# Fitting an Antibody to an Antibiotic Biosynthesis Monooxygenase, Mutation by Mutation

The target is an antibiotic biosynthesis monooxygenase from Gammaproteobacteria.

Target sequence: MSRQFGYRLVENDDLNAVIAALAGHIKLTRQEQGCVLFEVTQDCGDKNRFNVYEVFSNQTAFEFHQARVRHSVWGTITKDVERHYQVSEQPEISL

Starting antibody, heavy and light variable domains, each numbered sequentially from its first residue: VH: QVQLQQSGPGLVKPSQTLSLTCAISGDSISSDFLYWNWIRQSPSRGLEWLGRILYFLKVFNDYALSVKSRITINPDTSKNQFSLQLNSVTPEDTAVYYCARDEGEYHPEFDIWGQGTLVTVSS VL: DIQMTQSPSSLSASVGDRVTITCRASQTIYDFLAWYQQKPGKAPKLLIYAASTLQSGVPSRFSGSGSGTDFTLTISSLQPEDFATYYCQQYYGPLTFGQGTKVEIK

Co-folded model of the target and the binder:
Amino acid sequence: MSRQFGYRLVENDDLNAVIAALAGHIKLTRQEQGCVLFEVTQDCGDKNRFNVYEVFSNQTAFEFHQARVRHSVWGTITKDVERHYQVSEQPEISL
Amino acid sequence: QVQLQQSGPGLVKPSQTLSLTCAISGDSISSDFLYWNWIRQSPSRGLEWLGRILYFLKVFNDYALSVKSRITINPDTSKNQFSLQLNSVTPEDTAVYYCARDEGEYHPEFDIWGQGTLVTVSS
Amino acid sequence: DIQMTQSPSSLSASVGDRVTITCRASQTIYDFLAWYQQKPGKAPKLLIYAASTLQSGVPSRFSGSGSGTDFTLTISSLQPEDFATYYCQQYYGPLTFGQGTKVEIK
Repeated sequence: MSRQFGYRLVENDDLNAVIAALAGHIKLTRQEQGCVLFEVTQDCGDKNRFNVYEVFSNQTAFEFHQARVRHSVWGTITKDVERHYQVSEQPEISL
Repeated sequence: QVQLQQSGPGLVKPSQTLSLTCAISGDSISSDFLYWNWIRQSPSRGLEWLGRILYFLKVFNDYALSVKSRITINPDTSKNQFSLQLNSVTPEDTAVYYCARDEGEYHPEFDIWGQGTLVTVSS
Repeated sequence: DIQMTQSPSSLSASVGDRVTITCRASQTIYDFLAWYQQKPGKAPKLLIYAASTLQSGVPSRFSGSGSGTDFTLTISSLQPEDFATYYCQQYYGPLTFGQGTKVEIK
């Protein structure tokens, strides 16, 4: 499994567009065959911070996700957003 | 039926700015999920994507790294058009320039193209 | 950048022939591949996307196959209007095109 934890810092000028695109981004990501878990939430204490937790079934699924997002509305509006992520590989979980 | 119609000068001197316009009919420049692109074609470089814009509450740009320092693509929502400006041109910028539409997401392929404009960069 | 290499650069064929054009990516692009047809003086026209999905209005004699790094465009029975140059294009990473394959009358 490919797992990523972290957050993104969104500038004020882009905040409304990111909020507007978030639900669609979550829906499309959860529809990807290799998406096990996908959560993106705006931080309750910092409106510019979006906390990310994502799990993909393998590295191939994660790379597919990155490729799809690159050409998505979400990827376009967030391409310059500061990212603070930790990516790891883990054994498949049978739950 | 969606159509893209290009206009602009076909001859530009070195170091000047190449400027082209693409007029859209049958769609809106401000559609949320449509991308408006510029692509060029030359014998030496083949087909080359230059950049695009997306209108989503405001305008977002995405430019090819090779031209990022020289390129600007702007919408004109009142005329339903978008433009290409490429600064500091050299003879290597001589090409047929196309505008094109894509639907992004899983479909970033270019399904609608303009007619093409040959731009020659020469003294 | 992901390099796209087409084979052959040109070919000669007769009406009715089966034509096969290949495209190879320098790294895996999964199925993020499109094929275009271009006639002289005209813009490219989309034929196939997602490696194998036929664009609406494109004749069924065109088909695409492959995934990963190796892709094929096939014209099952070449028609007079199919003499053109064909390009592949990847959209997995920053957009790049193959150099083209010219299909000429034998």

Every structure here is modelled, and every verdict on binding comes from a predicted score of the interface, not from a measurement.

## CDR-H3 at the target's H71

Q: Evaluate the effect of heavy P108D on the affinity of the antibody for the target.

A: Affinity is predicted to decrease, so the starting design remains the running best. Heavy P108 sits in CDR-H3 and rests against the target's H71. The aspartate still touches H71, but two neighbours lose contacts: heavy R52 its hydrogen bond to T76, and heavy E105 its packing against S72. A plausible reason is that a charged side chain suits this spot less well than compact, nonpolar proline.

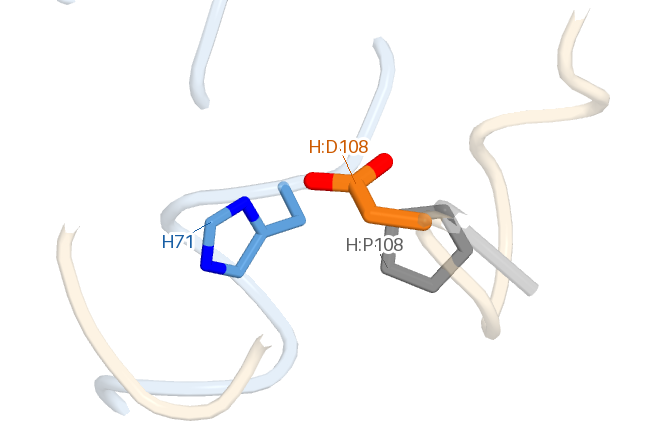
Heavy P108D beside the target's H71, with the old side chain in gray, the new one in orange and the target in blue. The close-ups each come from a single predicted structure, whose polar contacts are dashed; the description keeps to bonds found in a majority of the models.

## CDR-H2 and its neighbours

Q: I hope you don't mind my asking, but does pairing heavy F56R with heavy L57D reduce how well the antibody holds onto the target?

A: Yes, the predicted hold is greatly reduced, and the running best stays put. In CDR-H2, heavy F56 lies against the target's A17, A20, A21 and V73, while heavy L57 covers N16 and A17. With both mutations the model can't settle on a reliable position for either residue, so there are no new contacts to interpret. The likely problem is two charged side chains replacing greasy ones beside a largely nonpolar surface.

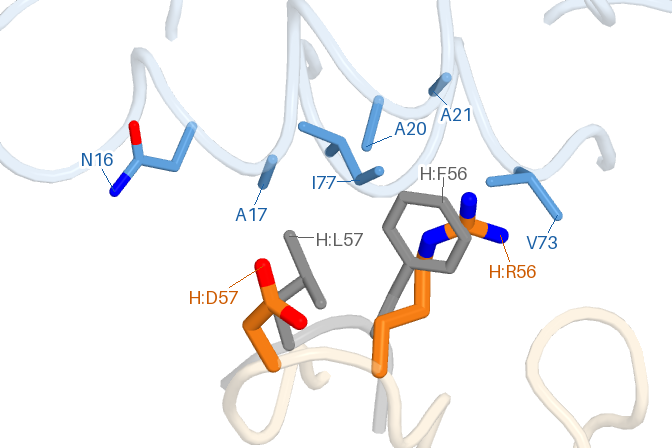
Heavy F56R and L57D near the target's N16, A17, A20, A21, V73 and I77.

Q: Does heavy F56R, this time with heavy L57F, sacrifice binding strength?

A: Yes, some strength is predicted to be sacrificed, and the mutant is set aside. Heavy F57 does its part, covering the target's N16 and A17 and reaching A20 as well. Heavy R56 only grazes the surface that F56 covered. Arginine's charge probably makes it a poor stand-in for phenylalanine here. The previous mutant, which differs only at heavy 57, fares worse still, so beside R56 the predictions prefer phenylalanine to aspartate at that position.

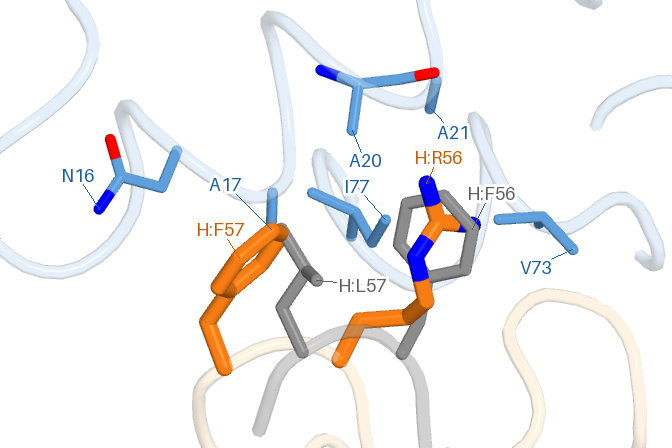
Heavy F56R and L57F near the target's N16, A17, A20, A21, V73 and I77.

Q: Take four mutations together: heavy F33T, F60I and N61R, plus light Y91N. Do they help or hurt?

A: They hurt, by prediction, and the starting design is still the running best. Heavy F33, in CDR-H1, loses its packing against the target's V73 when it becomes threonine. In CDR-H2, heavy F60 trades A17 and I77 for T76 and I77 as isoleucine. Heavy N61 and light Y91 bond to K79 and H71 through their own backbones, and both bonds survive the changes of side chain. The smaller side chains at heavy 33 and 60 may give less nonpolar cover, but the four changes can't be separated.

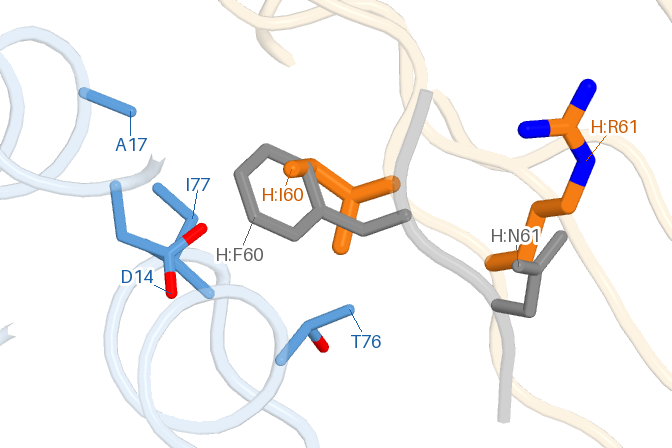
Heavy F60I and N61R near the target's D14, A17, T76 and I77.

## CDR-H3 and the loops around it

Q: Evaluate the effect of heavy G104A on the affinity of the antibody for the target.

A: Affinity is predicted to increase, and heavy A104 joins the running best. Glycine at this CDR-H3 position has only a faint contact with the target's H71; alanine adds an equally faint one with V73. Meanwhile, heavy Y35 and E105 each lose a hydrogen bond to the backbone of V73, and heavy R52 loses its bond to T76. The contact list therefore doesn't explain the gain. Alanine's small nonpolar methyl group beside V73 may contribute.

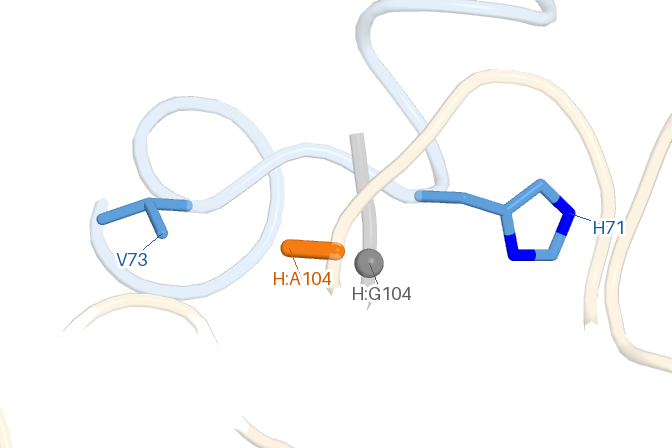
Heavy G104A near the target's H71 and V73.

Q: I hope you don't mind my asking, but do heavy F56T and heavy A104S together reduce how well the antibody holds onto the target?

A: Yes, the predicted hold is much weaker, so F56 and A104 both stay. In the running best, heavy F56 covers the target's A17, A20, A21, V73 and I77. In this mutant neither new residue is placed with any confidence. Threonine is small and partly polar, probably a poor replacement for a broad aromatic ring. How much the serine matters is unknown.

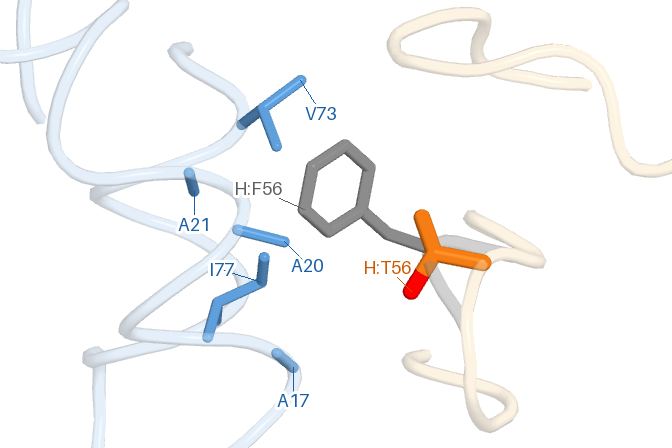
Heavy F56T near the target's A17, A20, A21, V73 and I77.

Q: Do heavy L54Y and Y106D, combined with light Y30N and P94E, sacrifice binding strength?

A: Yes, a great deal of strength is predicted to be sacrificed, and none of the four is kept. Heavy Y54 keeps the target's V73 and T76 and adds I77, so lost contact there isn't the explanation. Heavy D106 gives up packing against the target's R68, and light E94 loses a faint touch on R70. Light Y30, in CDR-L1, leans on E63; asparagine barely reaches F64. The loss of tyrosine's bulk at light 30 may be part of the cost, though the blame can't be divided.

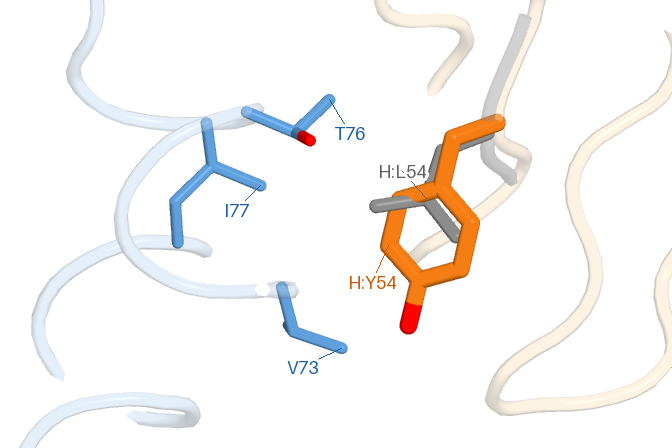
Heavy L54Y near the target's V73, T76 and I77.

Q: Do heavy Y35D and heavy K58R help or hurt?

A: They hurt badly, by prediction, and the running best is unchanged. Heavy Y35, in CDR-H1, hydrogen-bonds to T76 and to the backbone of H71 and S72, and packs against H71 and T76. Aspartate keeps only a light touch on H71. In CDR-H2, heavy R58 looks healthy: it preserves the salt bridge with the target's D14 and adds a hydrogen bond to the backbone of D13. The likelier weak point is heavy 35, where a short, charged side chain replaces a large aromatic one.

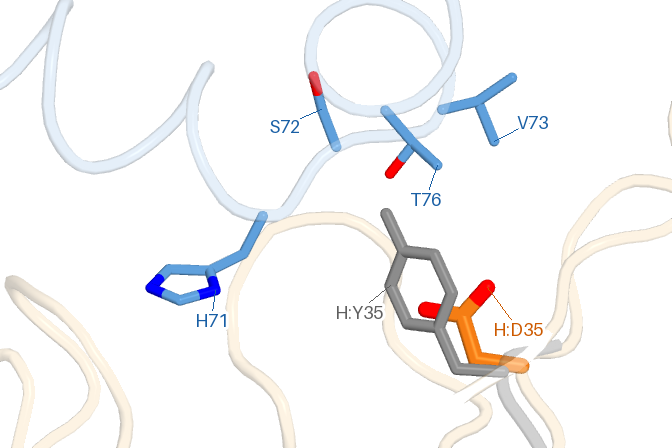
Heavy Y35D near the target's H71, S72, V73 and T76.

Q: Evaluate the effect of heavy E105D with heavy Y106K on the affinity of the antibody for the target.

A: Affinity is predicted to increase, and both mutations enter the running best. Heavy E105 was barely touching the target's H71. Aspartate packs against L28, S72 and V73 and hydrogen-bonds to the backbone of V73. Heavy K106 loses tyrosine's contact with R68 and finds no steady replacement. Nearby, heavy R52 gains a hydrogen bond to H71, and heavy P108 packs against H71 again. Aspartate's shorter side chain may simply fit better while keeping the negative charge, but the pair was tried only together.

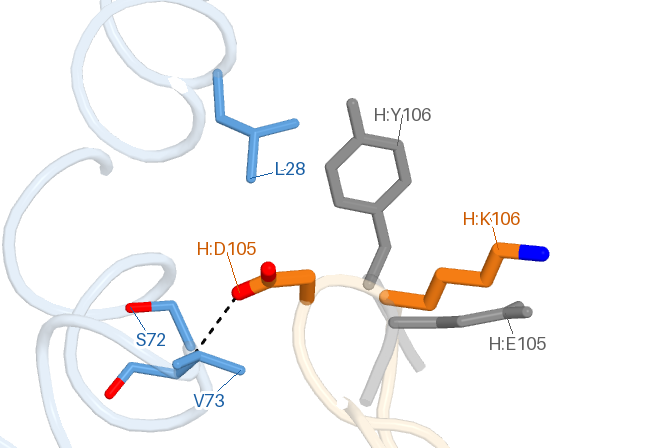
Heavy E105D and Y106K near the target's L28, S72 and V73, with the old antibody laid onto the new pose.

## CDR-H2 again, with CDR-H3 alongside

Q: I hope you don't mind my asking, but do heavy L57V and heavy F60I reduce how well the antibody holds onto the target?

A: Yes, the hold is predicted to be reduced, and L57 and F60 remain. Heavy V57 touches the target's N16 and A17, slightly more than leucine did. Heavy I60 gives up A17 and I77 for T76 alone. Around them, heavy F56 exchanges A17 for I77, heavy K58 gains a hydrogen bond to the backbone of D13, and heavy R52 loses its bond to H71. Isoleucine's smaller, non-aromatic side chain may cover this patch less fully than phenylalanine.

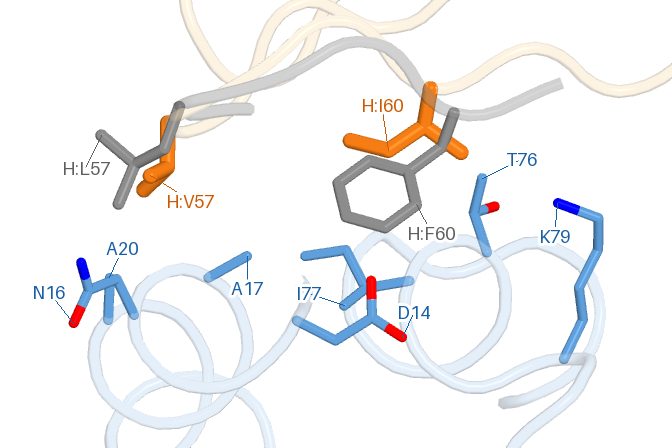
Heavy L57V and F60I near the target's D14, N16, A17, A20, T76, I77 and K79.

Q: Do heavy F56Y, F60I, N61R and D105K, made together, sacrifice binding strength?

A: Yes, heavily, according to the predictions, and the running best stands. The model places none of the four new residues reliably. What is at stake is clear from the running best: F56 and F60 cover the helix surface around the target's A17, N61 makes a backbone hydrogen bond to K79, and D105 holds L28, S72 and V73. Reversing the charge at heavy 105 is one plausible cause, but nothing here isolates it.

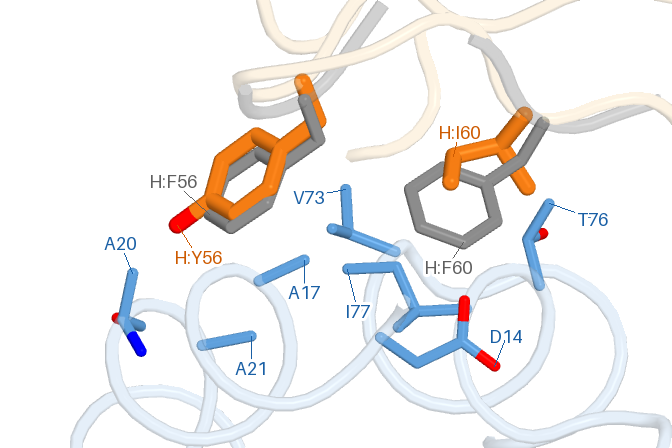
Heavy F56Y and F60I near the target's D14, A17, A20, A21, V73, T76 and I77.

## CDR-H1 and the light chain

Q: Do heavy Y35L and light Y30M, Y92F and L95I help or hurt as a set?

A: They help, by prediction, and all four are carried forward. Heavy L35 gives up tyrosine's hydrogen bonds and keeps faint contacts with the target's H71 and T76. Light M30 does more than tyrosine, reaching E63 and F64 as well as T60. In CDR-L3, light F92 still covers A67 but loses a backbone bond to R70, while light I95 stays against H71. Elsewhere heavy A104 now packs against V73, though heavy N61 loses its bond to K79, and heavy K68 sits near that same lysine, a like charge. Methionine's long, nonpolar side chain may account for some of the gain.

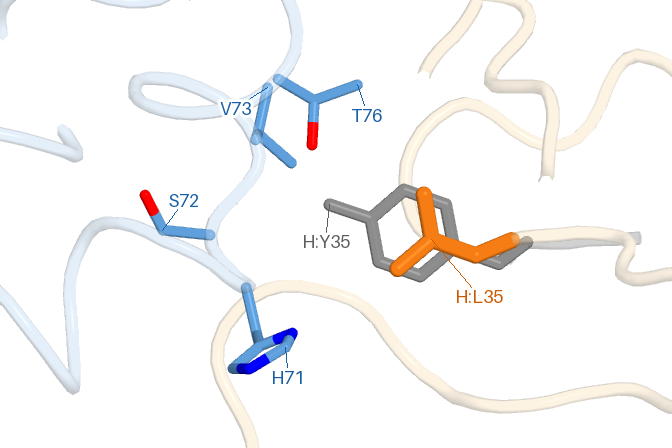
Heavy Y35L near the target's H71, S72, V73 and T76.

Q: Evaluate the effect of heavy D32T on the affinity of the antibody for the target.

A: No discernible effect on affinity is predicted, and the running best keeps D32. This CDR-H1 residue only brushes the target's V73, and so does threonine. Light F32 gains a contact with the target's R68, without a visible benefit. A side chain at the edge of the interface probably has little to win or lose.

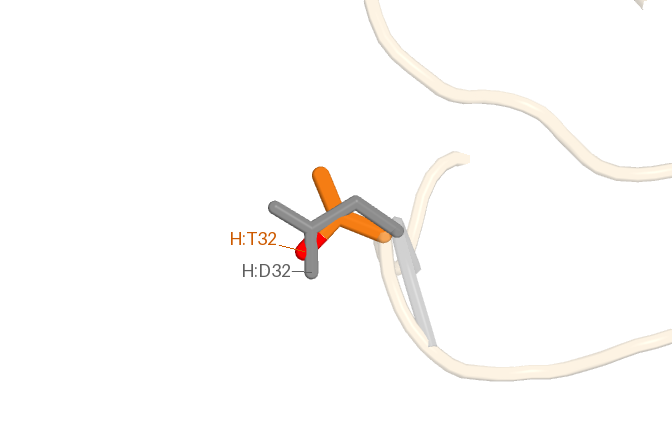
Heavy D32T, with no target residue close enough to be drawn.

Q: I hope you don't mind my asking, but does light Y91S reduce how well the antibody holds onto the target?

A: No, the predicted hold is essentially unaffected, and Y91 stays in the running best. Light Y91 bonds to the target's H71 through its backbone, and serine keeps that bond. Light F32 and F92 pick up contacts with R68 and E63. Since the listed bond doesn't involve the side chain, tyrosine's ring is probably not essential here.

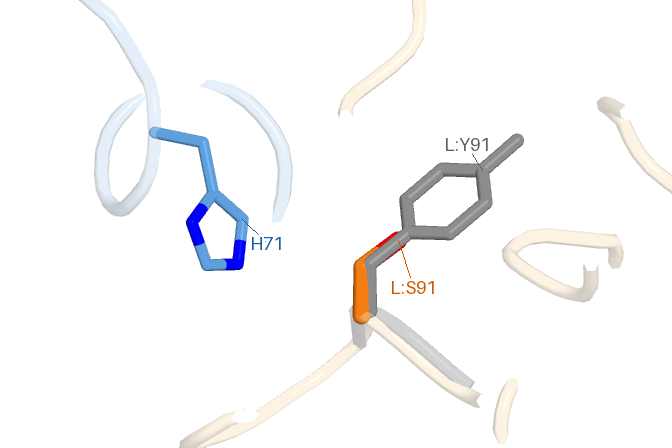
Light Y91S near the target's H71.

## Where CDR-H2 meets CDR-H3

Q: Do heavy L54Q and heavy A104E sacrifice binding strength?

A: Yes, a large loss of strength is predicted, and neither is kept. Heavy Q54 holds the target's V73 but drops T76. Heavy E104 makes plenty of contacts, with L28, S72 and V73, plus a hydrogen bond to the backbone of V73. Yet heavy D105 loses L28 and S72, and heavy F56 loses V73. The large, charged glutamate may be crowding out its neighbours, though glutamine's share of the damage is unknown.

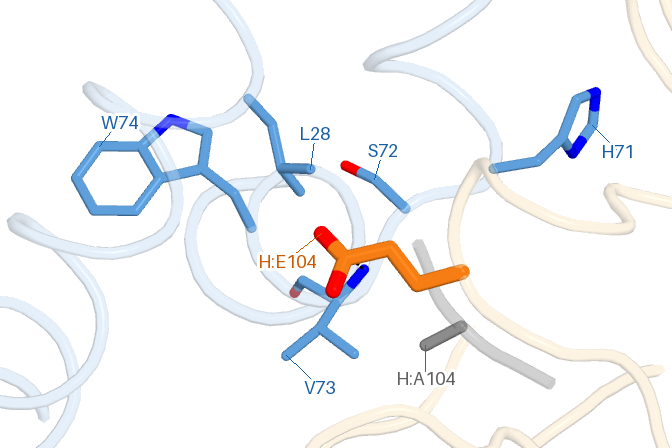
Heavy A104E near the target's L28, H71, S72, V73 and W74.

## The final design

The best design overall carries heavy Y35L, G104A, E105D and Y106K with light Y30M, Y92F and L95I. It is predicted to bind far better than the starting antibody.

Final antibody, heavy and light variable domains: VH: QVQLQQSGPGLVKPSQTLSLTCAISGDSISSDFLLWNWIRQSPSRGLEWLGRILYFLKVFNDYALSVKSRITINPDTSKNQFSLQLNSVTPEDTAVYYCARDEADKHPEFDIWGQGTLVTVSS VL: DIQMTQSPSSLSASVGDRVTITCRASQTIMDFLAWYQQKPGKAPKLLIYAASTLQSGVPSRFSGSGSGTDFTLTISSLQPEDFATYYCQQYFGPITFGQGTKVEIK

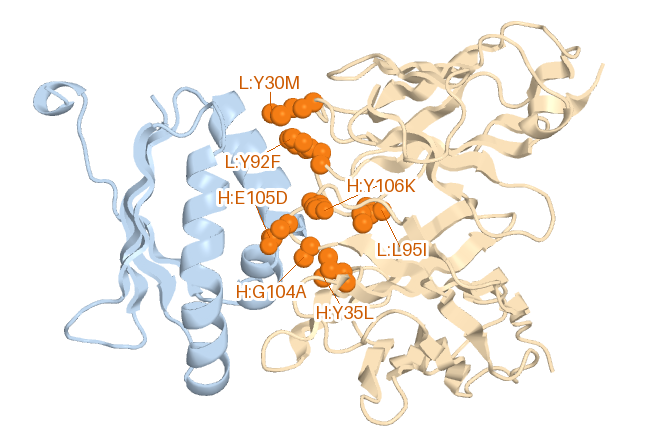
The whole final complex, target in pale blue and antibody in pale orange, with the side chains that differ from the start as orange spheres.

## What this target wants from a binder

The predictions favor a nonpolar CDR-H2 against the target's A17, A20, A21, V73 and I77. Heavy 56 looks best as phenylalanine: arginine, threonine and tyrosine all appear in losing mutants, though never alone. Heavy 54 and 57 suit leucine, and heavy 60 suits phenylalanine, again with shared evidence. At heavy 58, a positive charge pairs with the target's D14, and lysine or arginine can make that bridge.

In CDR-H3, small and nonpolar is favored at heavy 104, where alanine beats glycine on its own. Heavy 105 seems to want a short acid, and heavy 108 prefers proline to aspartate, a result also seen in isolation. Leucine is acceptable at heavy 35, at least within its winning set; aspartate there accompanies a large loss.

On the light chain, a long nonpolar residue at position 30 looks useful near T60, E63 and F64, while position 91 tolerates serine because its backbone makes the bond to H71.

Above all, avoid putting charge into the nonpolar patch, and don't judge a mutation by its contact count: some mutants gain contacts and are still predicted to bind worse.